A lysine in a surface loop marked this site on the bacterial YjdM C-terminal domain-containing protein, and the starting antibody Fv gathered several side chains around it. Every structure and effect on binding described here came from computer prediction, with nothing measured.

Target sequence: MSVLMIYKERACAPHMRQERNDVTDEIIVKDSNGARLADGDDVTLIKDLKVKGTSETLKRGTLVRNIRLTDAPGEIECSTKQVKGLVLKTEFLKKA

Starting design: VH: EVQLVESGGGVVQPGGSLRLSCVASGFSVRSYNMNWVRQAPGKGLEWVAFVESPGGEKYYAESVRGRFTISRDDSKNTVFLQMDSLRPEDTAIYYCAKFPKIYPEEPSGIYFDHWGQGTLVTVSS VL: QSALTQPASVSGSPGQSITISCTGTTSNIGGGNSVSWYQQHPGKAPKAIIFDTSNRLSGISNRFSGSKFGNTASLTISGLQAEDEADYYCAATTDNSPILFGGGTKVTVL

Computed backbone of the complex, before any changes:
């Protein structure tokens, strides 16, 4: 049975378990320097970002805590004082 | 096609409880900020509660804080409003509504782009 | 109670233009926060018509326009038609909530 799958499924394993494209189930998100980001990480901005529709500008160097990954690799979600669920592009971010 | 369908409204006595459900289709509730908005008979709109995507942080109007709980079940693509200690002034149609994604430097996404049909909650003796 | 002030009613004749005001404070509209507008026909759910102060949603007639100056946002309906008879609500974000509504304006077409 799973013995016939010689190489790793195990450690790797099976399949139904949806294993064979396991890497594709995971979106890899990187900051502007190529550092990998994960849920709960903190980041800093590398430039000022105006949040249109509010009076808020996120200044370069601002610490944004507890980010969340989205369904896209070039962005994260976070909250600020005025905007909950704000989406930032990772090209403007550096892992803290 | 985006759709939101509320259910669970009904008649309840003061001090009672109800749980509202909002089943979404055409999008994932995990990916968008989801809200409840209510409208008392003959009155205006009042924001009630908000659950932030994807982390699930929750925010409430002062009028309901401590009595209402918003939640979501991503596997069922459903948002809930647990309403406890109900009062006559909670009588209203309750709407489920979503924000689009909110990006800086683009036209503001802080608005309700889709609404459900509403479910009526009546709190009376 | 709402912090955004709208007139309770506005009326006009077919073909005329009307304007609905929505007045807040420096902590919301006056602080640069954008405004959205919603139309609600009797017995129906609200529908967004304007977002980010002046942007029409897809499918909304160019007879509807939004603007803002100081603490006041405005919705103008030109070429008033019978189907424009509805309640209209403004909304803006604030420091204390993601969205605060105005009290609503009933538009009557004479």

Numbering runs sequentially along each chain. Antibody residues are labelled heavy or light, and unlabelled residues belong to the target. The lysine, K84, lay against heavy F50, E52 and Y59. Heavy CDR-H3 ran along the strand containing V87, while light CDR-L1 met the loop from G53 to S55. Each round was compared with the working design, the best one up to that point.

## Round 1: heavy Y59I, I102L and S108G

Three replacements came together. Heavy Y59 had rested on K84, heavy I102 had packed on V83 and shared a backbone hydrogen bond with V87, and heavy S108 had grazed K52 and G53. The predicted effect was strongly negative, and the starting design stayed. No reliable pose emerged, and the round could not separate the three contributions.

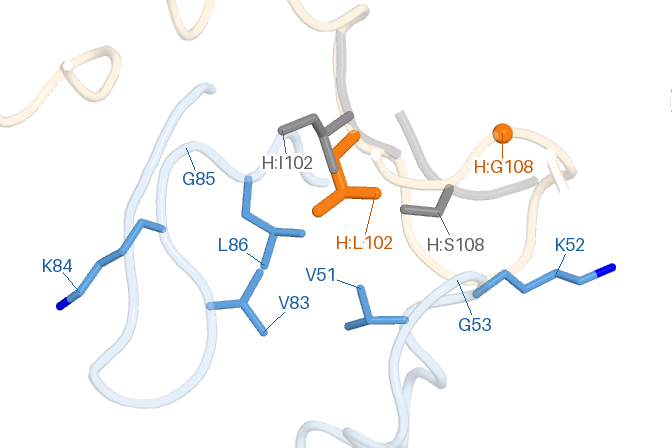
Heavy I102L and S108G near target V51 to G53 and V83 to L86, with old side chains gray, new ones orange and target residues blue. Dashes in these pictures mark polar contacts in a single prediction; the text follows the consensus of the predictions, so the two can differ.

## Round 2: heavy G55L

Heavy G55, in CDR-H2, had only brushed R68. Leucine had a positive predicted effect and entered the working design. It packed on R68, probably because the carbon stem of an arginine offers a nonpolar surface that glycine has no side chain to cover.

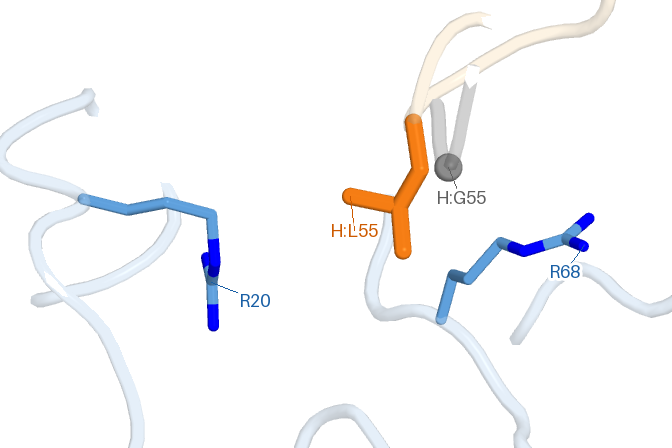
Heavy G55L with target R20 and R68.

## Round 3: heavy I110Y

In CDR-H3, heavy I110 had made faint contact with T54 and V83. The predicted effect of tyrosine was strongly negative, so isoleucine remained. The tyrosine hydrogen-bonded to the K84 backbone, but heavy E52 lost its bond to the G85 backbone and heavy P104 came off V51. In this setting, accommodating the ring may have cost more than the new bond returned.

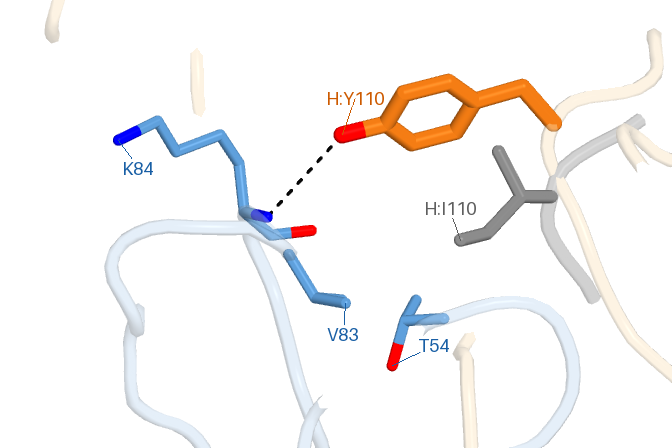
Heavy I110Y with target T54, V83 and K84.

## Round 4: light G31S

Light G31 had sat at the CDR-L1 rim, just reaching S55. Serine was neutral in the prediction and was not kept. It skimmed T54 and S55 without forming a hydrogen bond, apparently adding too little to matter.

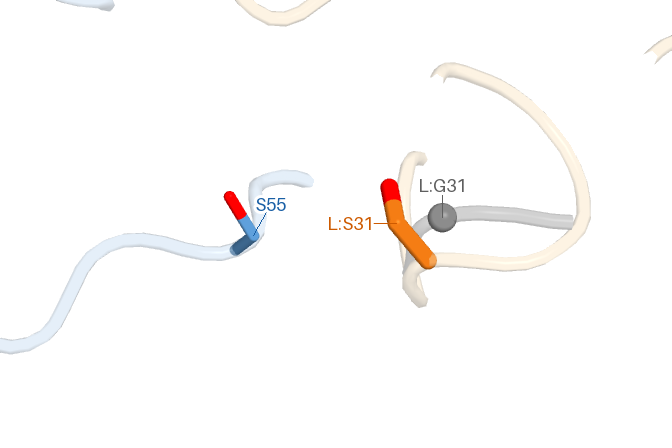
Light G31S beside target S55.

## Round 5: heavy N33Y

Heavy N33, in CDR-H1, had hydrogen-bonded to the K84 backbone. With tyrosine, the predicted effect was sharply negative, and the replacement was dropped. The complex had no dependable pose. A large ring probably could not stand in for a small amide so close to the target's main chain.

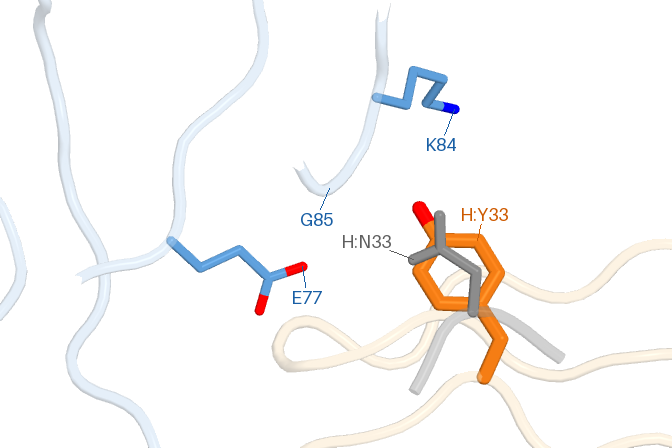
Heavy N33Y with target E77, K84 and G85.

## Round 6: heavy E52D

Heavy E52 had hydrogen-bonded to S79 and the G85 backbone while packing on K84 and G85. Shortening it by one carbon gave a positive predicted effect, and aspartate was carried forward. The pose shifted, leaving only weak contact with S79 and K84. Two salt bridges also disappeared, heavy K101 with D71 and heavy E106 with K89. The shorter acid may have let the antibody settle better, but the contacts did not explain the gain.

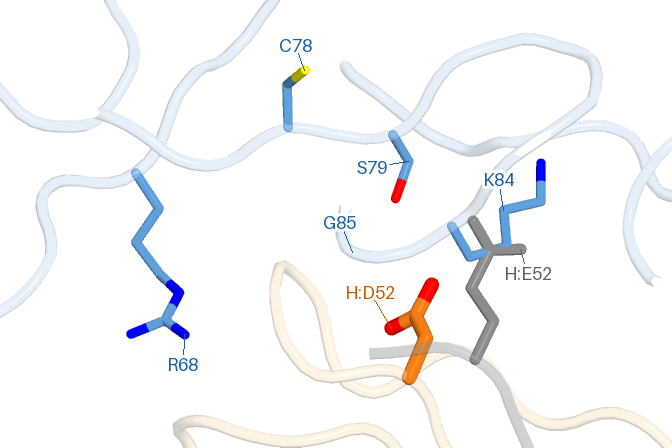
Heavy E52D with target R68, S79, K84 and G85.

## Round 7: heavy Y103R

Heavy Y103, in CDR-H3, had hydrogen-bonded to E75 and lain against V87. The predicted effect was negative, and tyrosine stayed. Arginine kept the V87 packing and formed a salt bridge with E75. As the pose moved, heavy N33 packed on K84, and heavy S53 traded its bond to E77 for backbone bonds to S79 and G85. These plausible contacts left the decline unexplained.

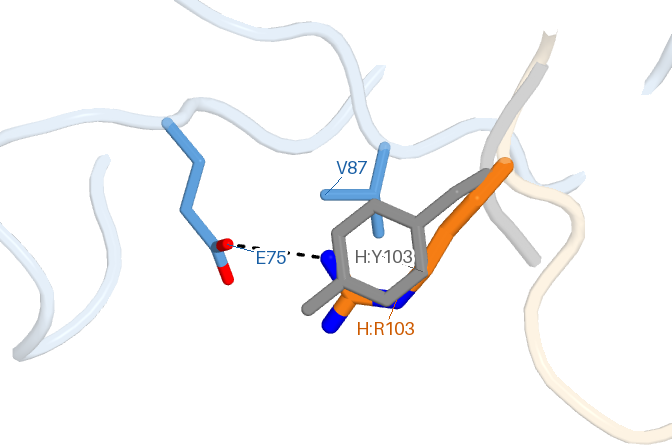
Heavy Y103R with target E75 and V87.

## Round 8: heavy S108G

This replacement was now tried alone, removing a side chain that had lightly touched K52 and G53. Its predicted effect was strongly negative, and it was discarded. Glycine held no lasting target contact. The shifted pose added packing on N66 and L86 but brought heavy R72 near the like-charged R68. Serine may have helped shape CDR-H3, which a flexible glycine would loosen.

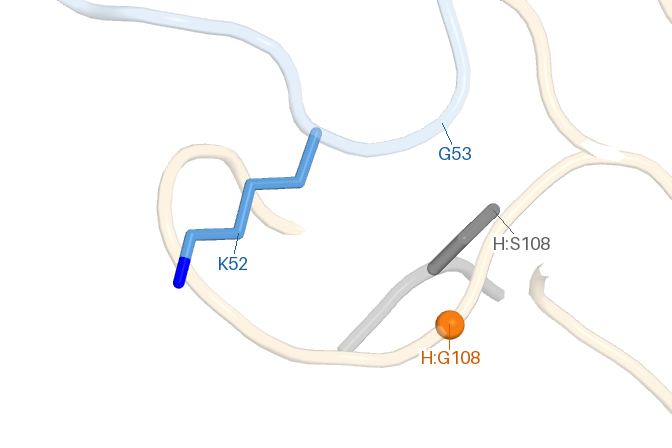
Heavy S108G with target K52 and G53.

## Round 9: heavy I110R

Heavy I110 by now only grazed T54. Arginine left predicted binding essentially unchanged and was not adopted. It hydrogen-bonded to the Q82 backbone and packed on V83, but the pose shifted and light D52 lost its salt bridge with K52. Gains and losses may have cancelled.

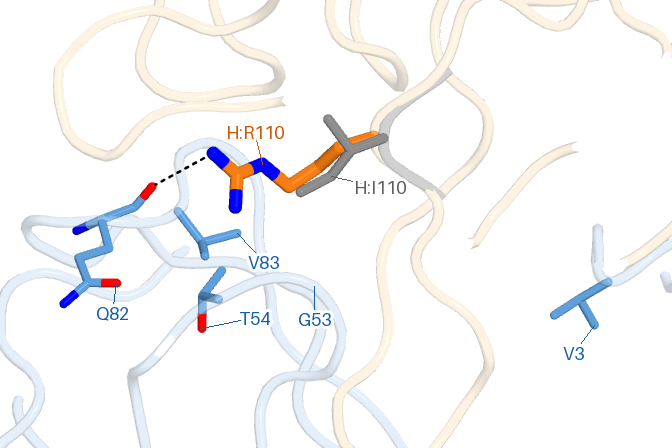
Heavy I110R with target T54, Q82 and V83.

## Round 10: light G32R

Light G32, in CDR-L1, had brushed G53 and T54. A strongly negative predicted effect followed, so glycine was retained. No trustworthy pose was found. A long, positive side chain may have been poorly suited to a loop already carrying K50 and K52.

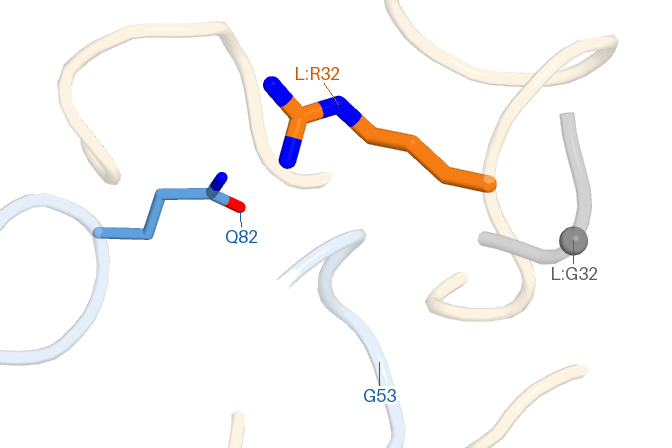
Light G32R with target G53 and Q82.

## Round 11: light G32L

The same glycine, with its faint contacts to G53 and T54, became leucine. The predicted effect was neutral, and the working design stood. Leucine packed on T54 and S55, while a shift in pose took heavy P104 off V51. There was evidently room for a side chain, suggesting that arginine's charge or extra reach had been the problem.

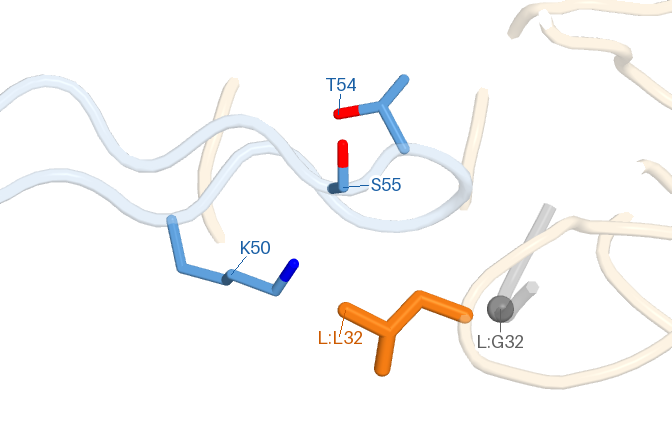
Light G32L with target K50, T54 and S55.

## Round 12: heavy Y103R, heavy I110Y and light S34G

Heavy Y103 had contacted E75 and V87, heavy I110 had skimmed T54, and light S34 had packed on G53. Together, the replacements had a positive predicted effect, and all three joined the working design.

Heavy R103 formed a salt bridge with E75 and packed on V87, heavy Y110 bonded to the K84 backbone, and light G34 made a backbone bond with G53. The pose shifted, repeating the heavy N33 and S53 changes of round 7 and breaking the salt bridge from light D52 to K52. Both heavy replacements had been unfavorable alone, although heavy I110Y had been tested before heavy E52D. They may have needed each other or the altered surroundings. Light S34G was never isolated, so no single replacement could take the credit.

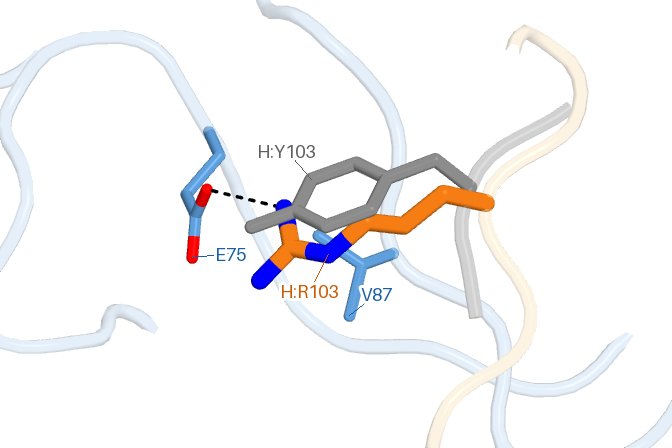
Heavy Y103R with target E75 and V87.

## Round 13: heavy P54R

Heavy P54, in CDR-H2, had nestled against R68, E77 and C78. The prediction for arginine was strongly negative, and proline stayed. Arginine packed on R68 and E77 and formed a salt bridge with E77. However, heavy S53 exchanged its backbone bonds to S79 and G85 for a bond to E77, and heavy L55 lost the packing it now had on N66. Proline's rigid ring had probably held these neighbors in place.

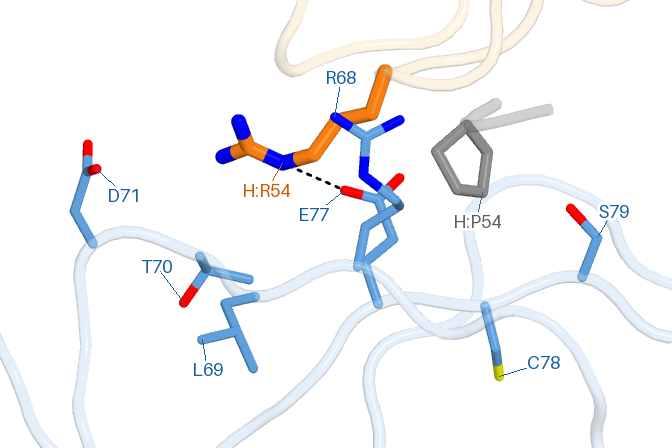
Heavy P54R with target R68, E77, C78 and S79.

## Round 14: heavy E105Y

Heavy E105, in CDR-H3, had packed on K89 and bonded to K52 through its own backbone. Tyrosine's predicted effect was negative, so it was set aside. It packed on L49 and F92 and bonded to the backbones of D48 and K50, while light T93 reached V3. But heavy P104 lost its V51 packing and its backbone bond with K52. The ring seemed to gain contacts at the expense of the loop's fit.

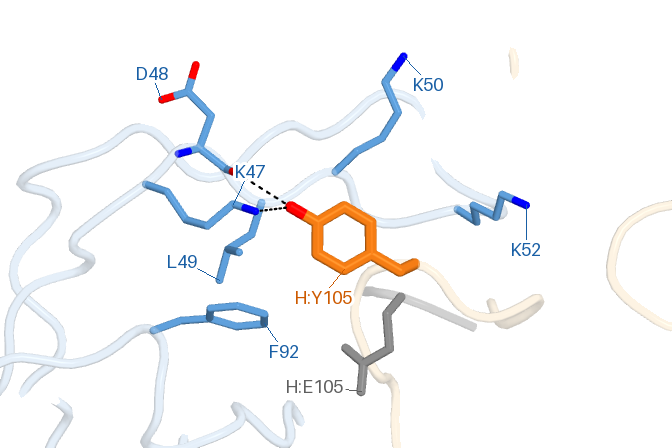
Heavy E105Y with target D48, L49, K50 and F92, the old binder laid onto the new pose.

## Round 15: heavy F50Y

Heavy F50, in CDR-H2, had packed on K84. Adding a hydroxyl had a neutral predicted effect, and phenylalanine remained. Tyrosine packed the same way with no new bond, suggesting that the ring was the useful part.

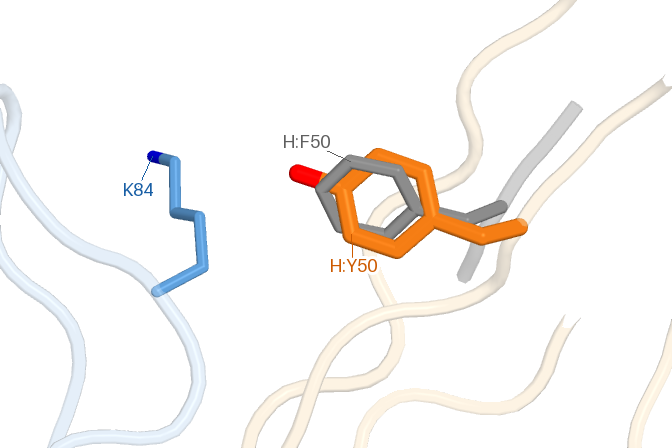
Heavy F50Y beside target K84.

## Round 16: heavy E105H

Histidine replaced the glutamate that had contacted K52 and K89. The predicted effect was negative, and glutamate was kept. Histidine still packed on K89, but the bond to K52 vanished and heavy P104 lost the same two contacts as in round 14. Both rings may have displaced the loop, and both removed a negative charge near two lysines.

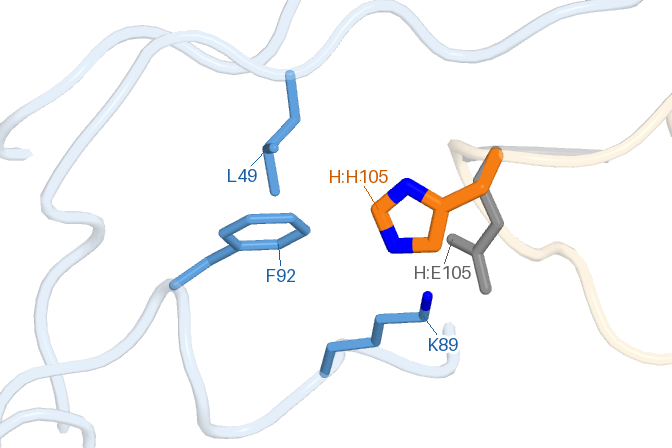
Heavy E105H with target L49, K89 and F92.

## Round 17: heavy Y110L

Heavy Y110 had hydrogen-bonded to the K84 backbone. Leucine produced a negative predicted effect and was not carried forward. It made no persistent target contact, and heavy S108 lost a bond to the K52 backbone. In this pose, tyrosine's reach and hydroxyl appeared useful, in contrast to round 3.

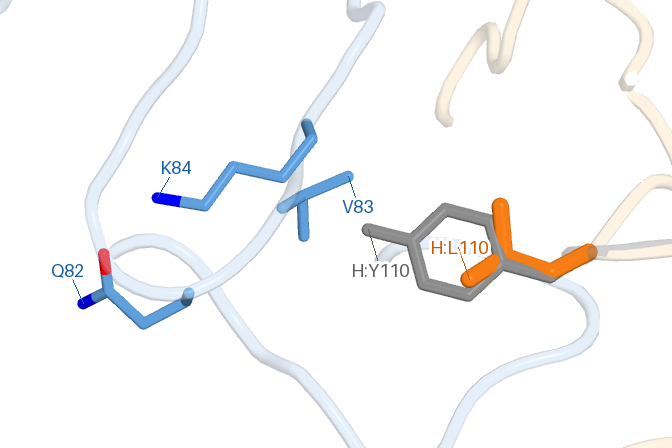
Heavy Y110L with target Q82, V83 and K84.

## The resulting design

The best design came from round 12 and carried heavy E52D, G55L, Y103R and I110Y with light S34G. Its modelled interface was confident, and its predicted binding was far better than the start's.

Final design: VH: EVQLVESGGGVVQPGGSLRLSCVASGFSVRSYNMNWVRQAPGKGLEWVAFVDSPLGEKYYAESVRGRFTISRDDSKNTVFLQMDSLRPEDTAIYYCAKFPKIRPEEPSGYYFDHWGQGTLVTVSS VL: QSALTQPASVSGSPGQSITISCTGTTSNIGGGNGVSWYQQHPGKAPKAIIFDTSNRLSGISNRFSGSKFGNTASLTISGLQAEDEADYYCAATTDNSPILFGGGTKVTVL

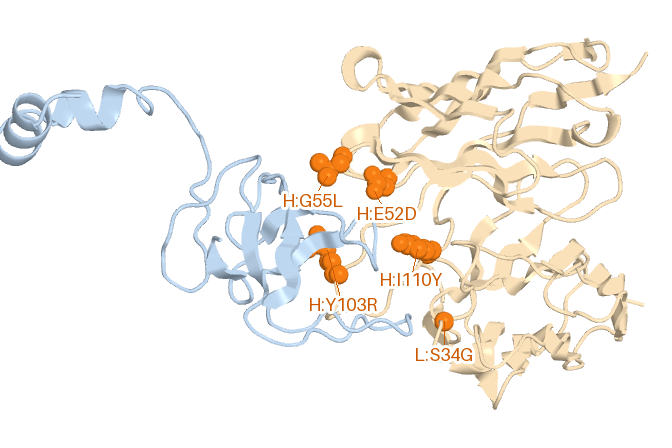
The final complex, with the target pale blue, the binder pale orange and side chains differing from the start as orange spheres.

The predictions favored surrounding K84 with aromatic rings at heavy 50 and 59, a small amide at heavy 33 and a short acid at heavy 52, which finally bonded to S79. Beside them, they favored rigid proline at heavy 54 against R68, E77 and C78, and nonpolar leucine at heavy 55.

In CDR-H3, nonpolar heavy I102 and P104 covered V83, L86, L49, V51 and L88 and paired with the target's backbone, while heavy K101 met E77. Glutamate was preferred at heavy 105 and serine at heavy 108. Arginine at heavy 103, facing E75, and tyrosine at heavy 110, reaching the K84 backbone, were favored only in the combination that included light G34. Light N33 and G34 held the loop at S55 and G53.

The predictions disfavored tyrosine at heavy 33, rings at heavy 105, glycine at heavy 108, and arginine at heavy 54 or light 32. A new salt bridge or hydrogen bond was no guarantee of predicted gain, particularly when neighboring backbone bonds were lost.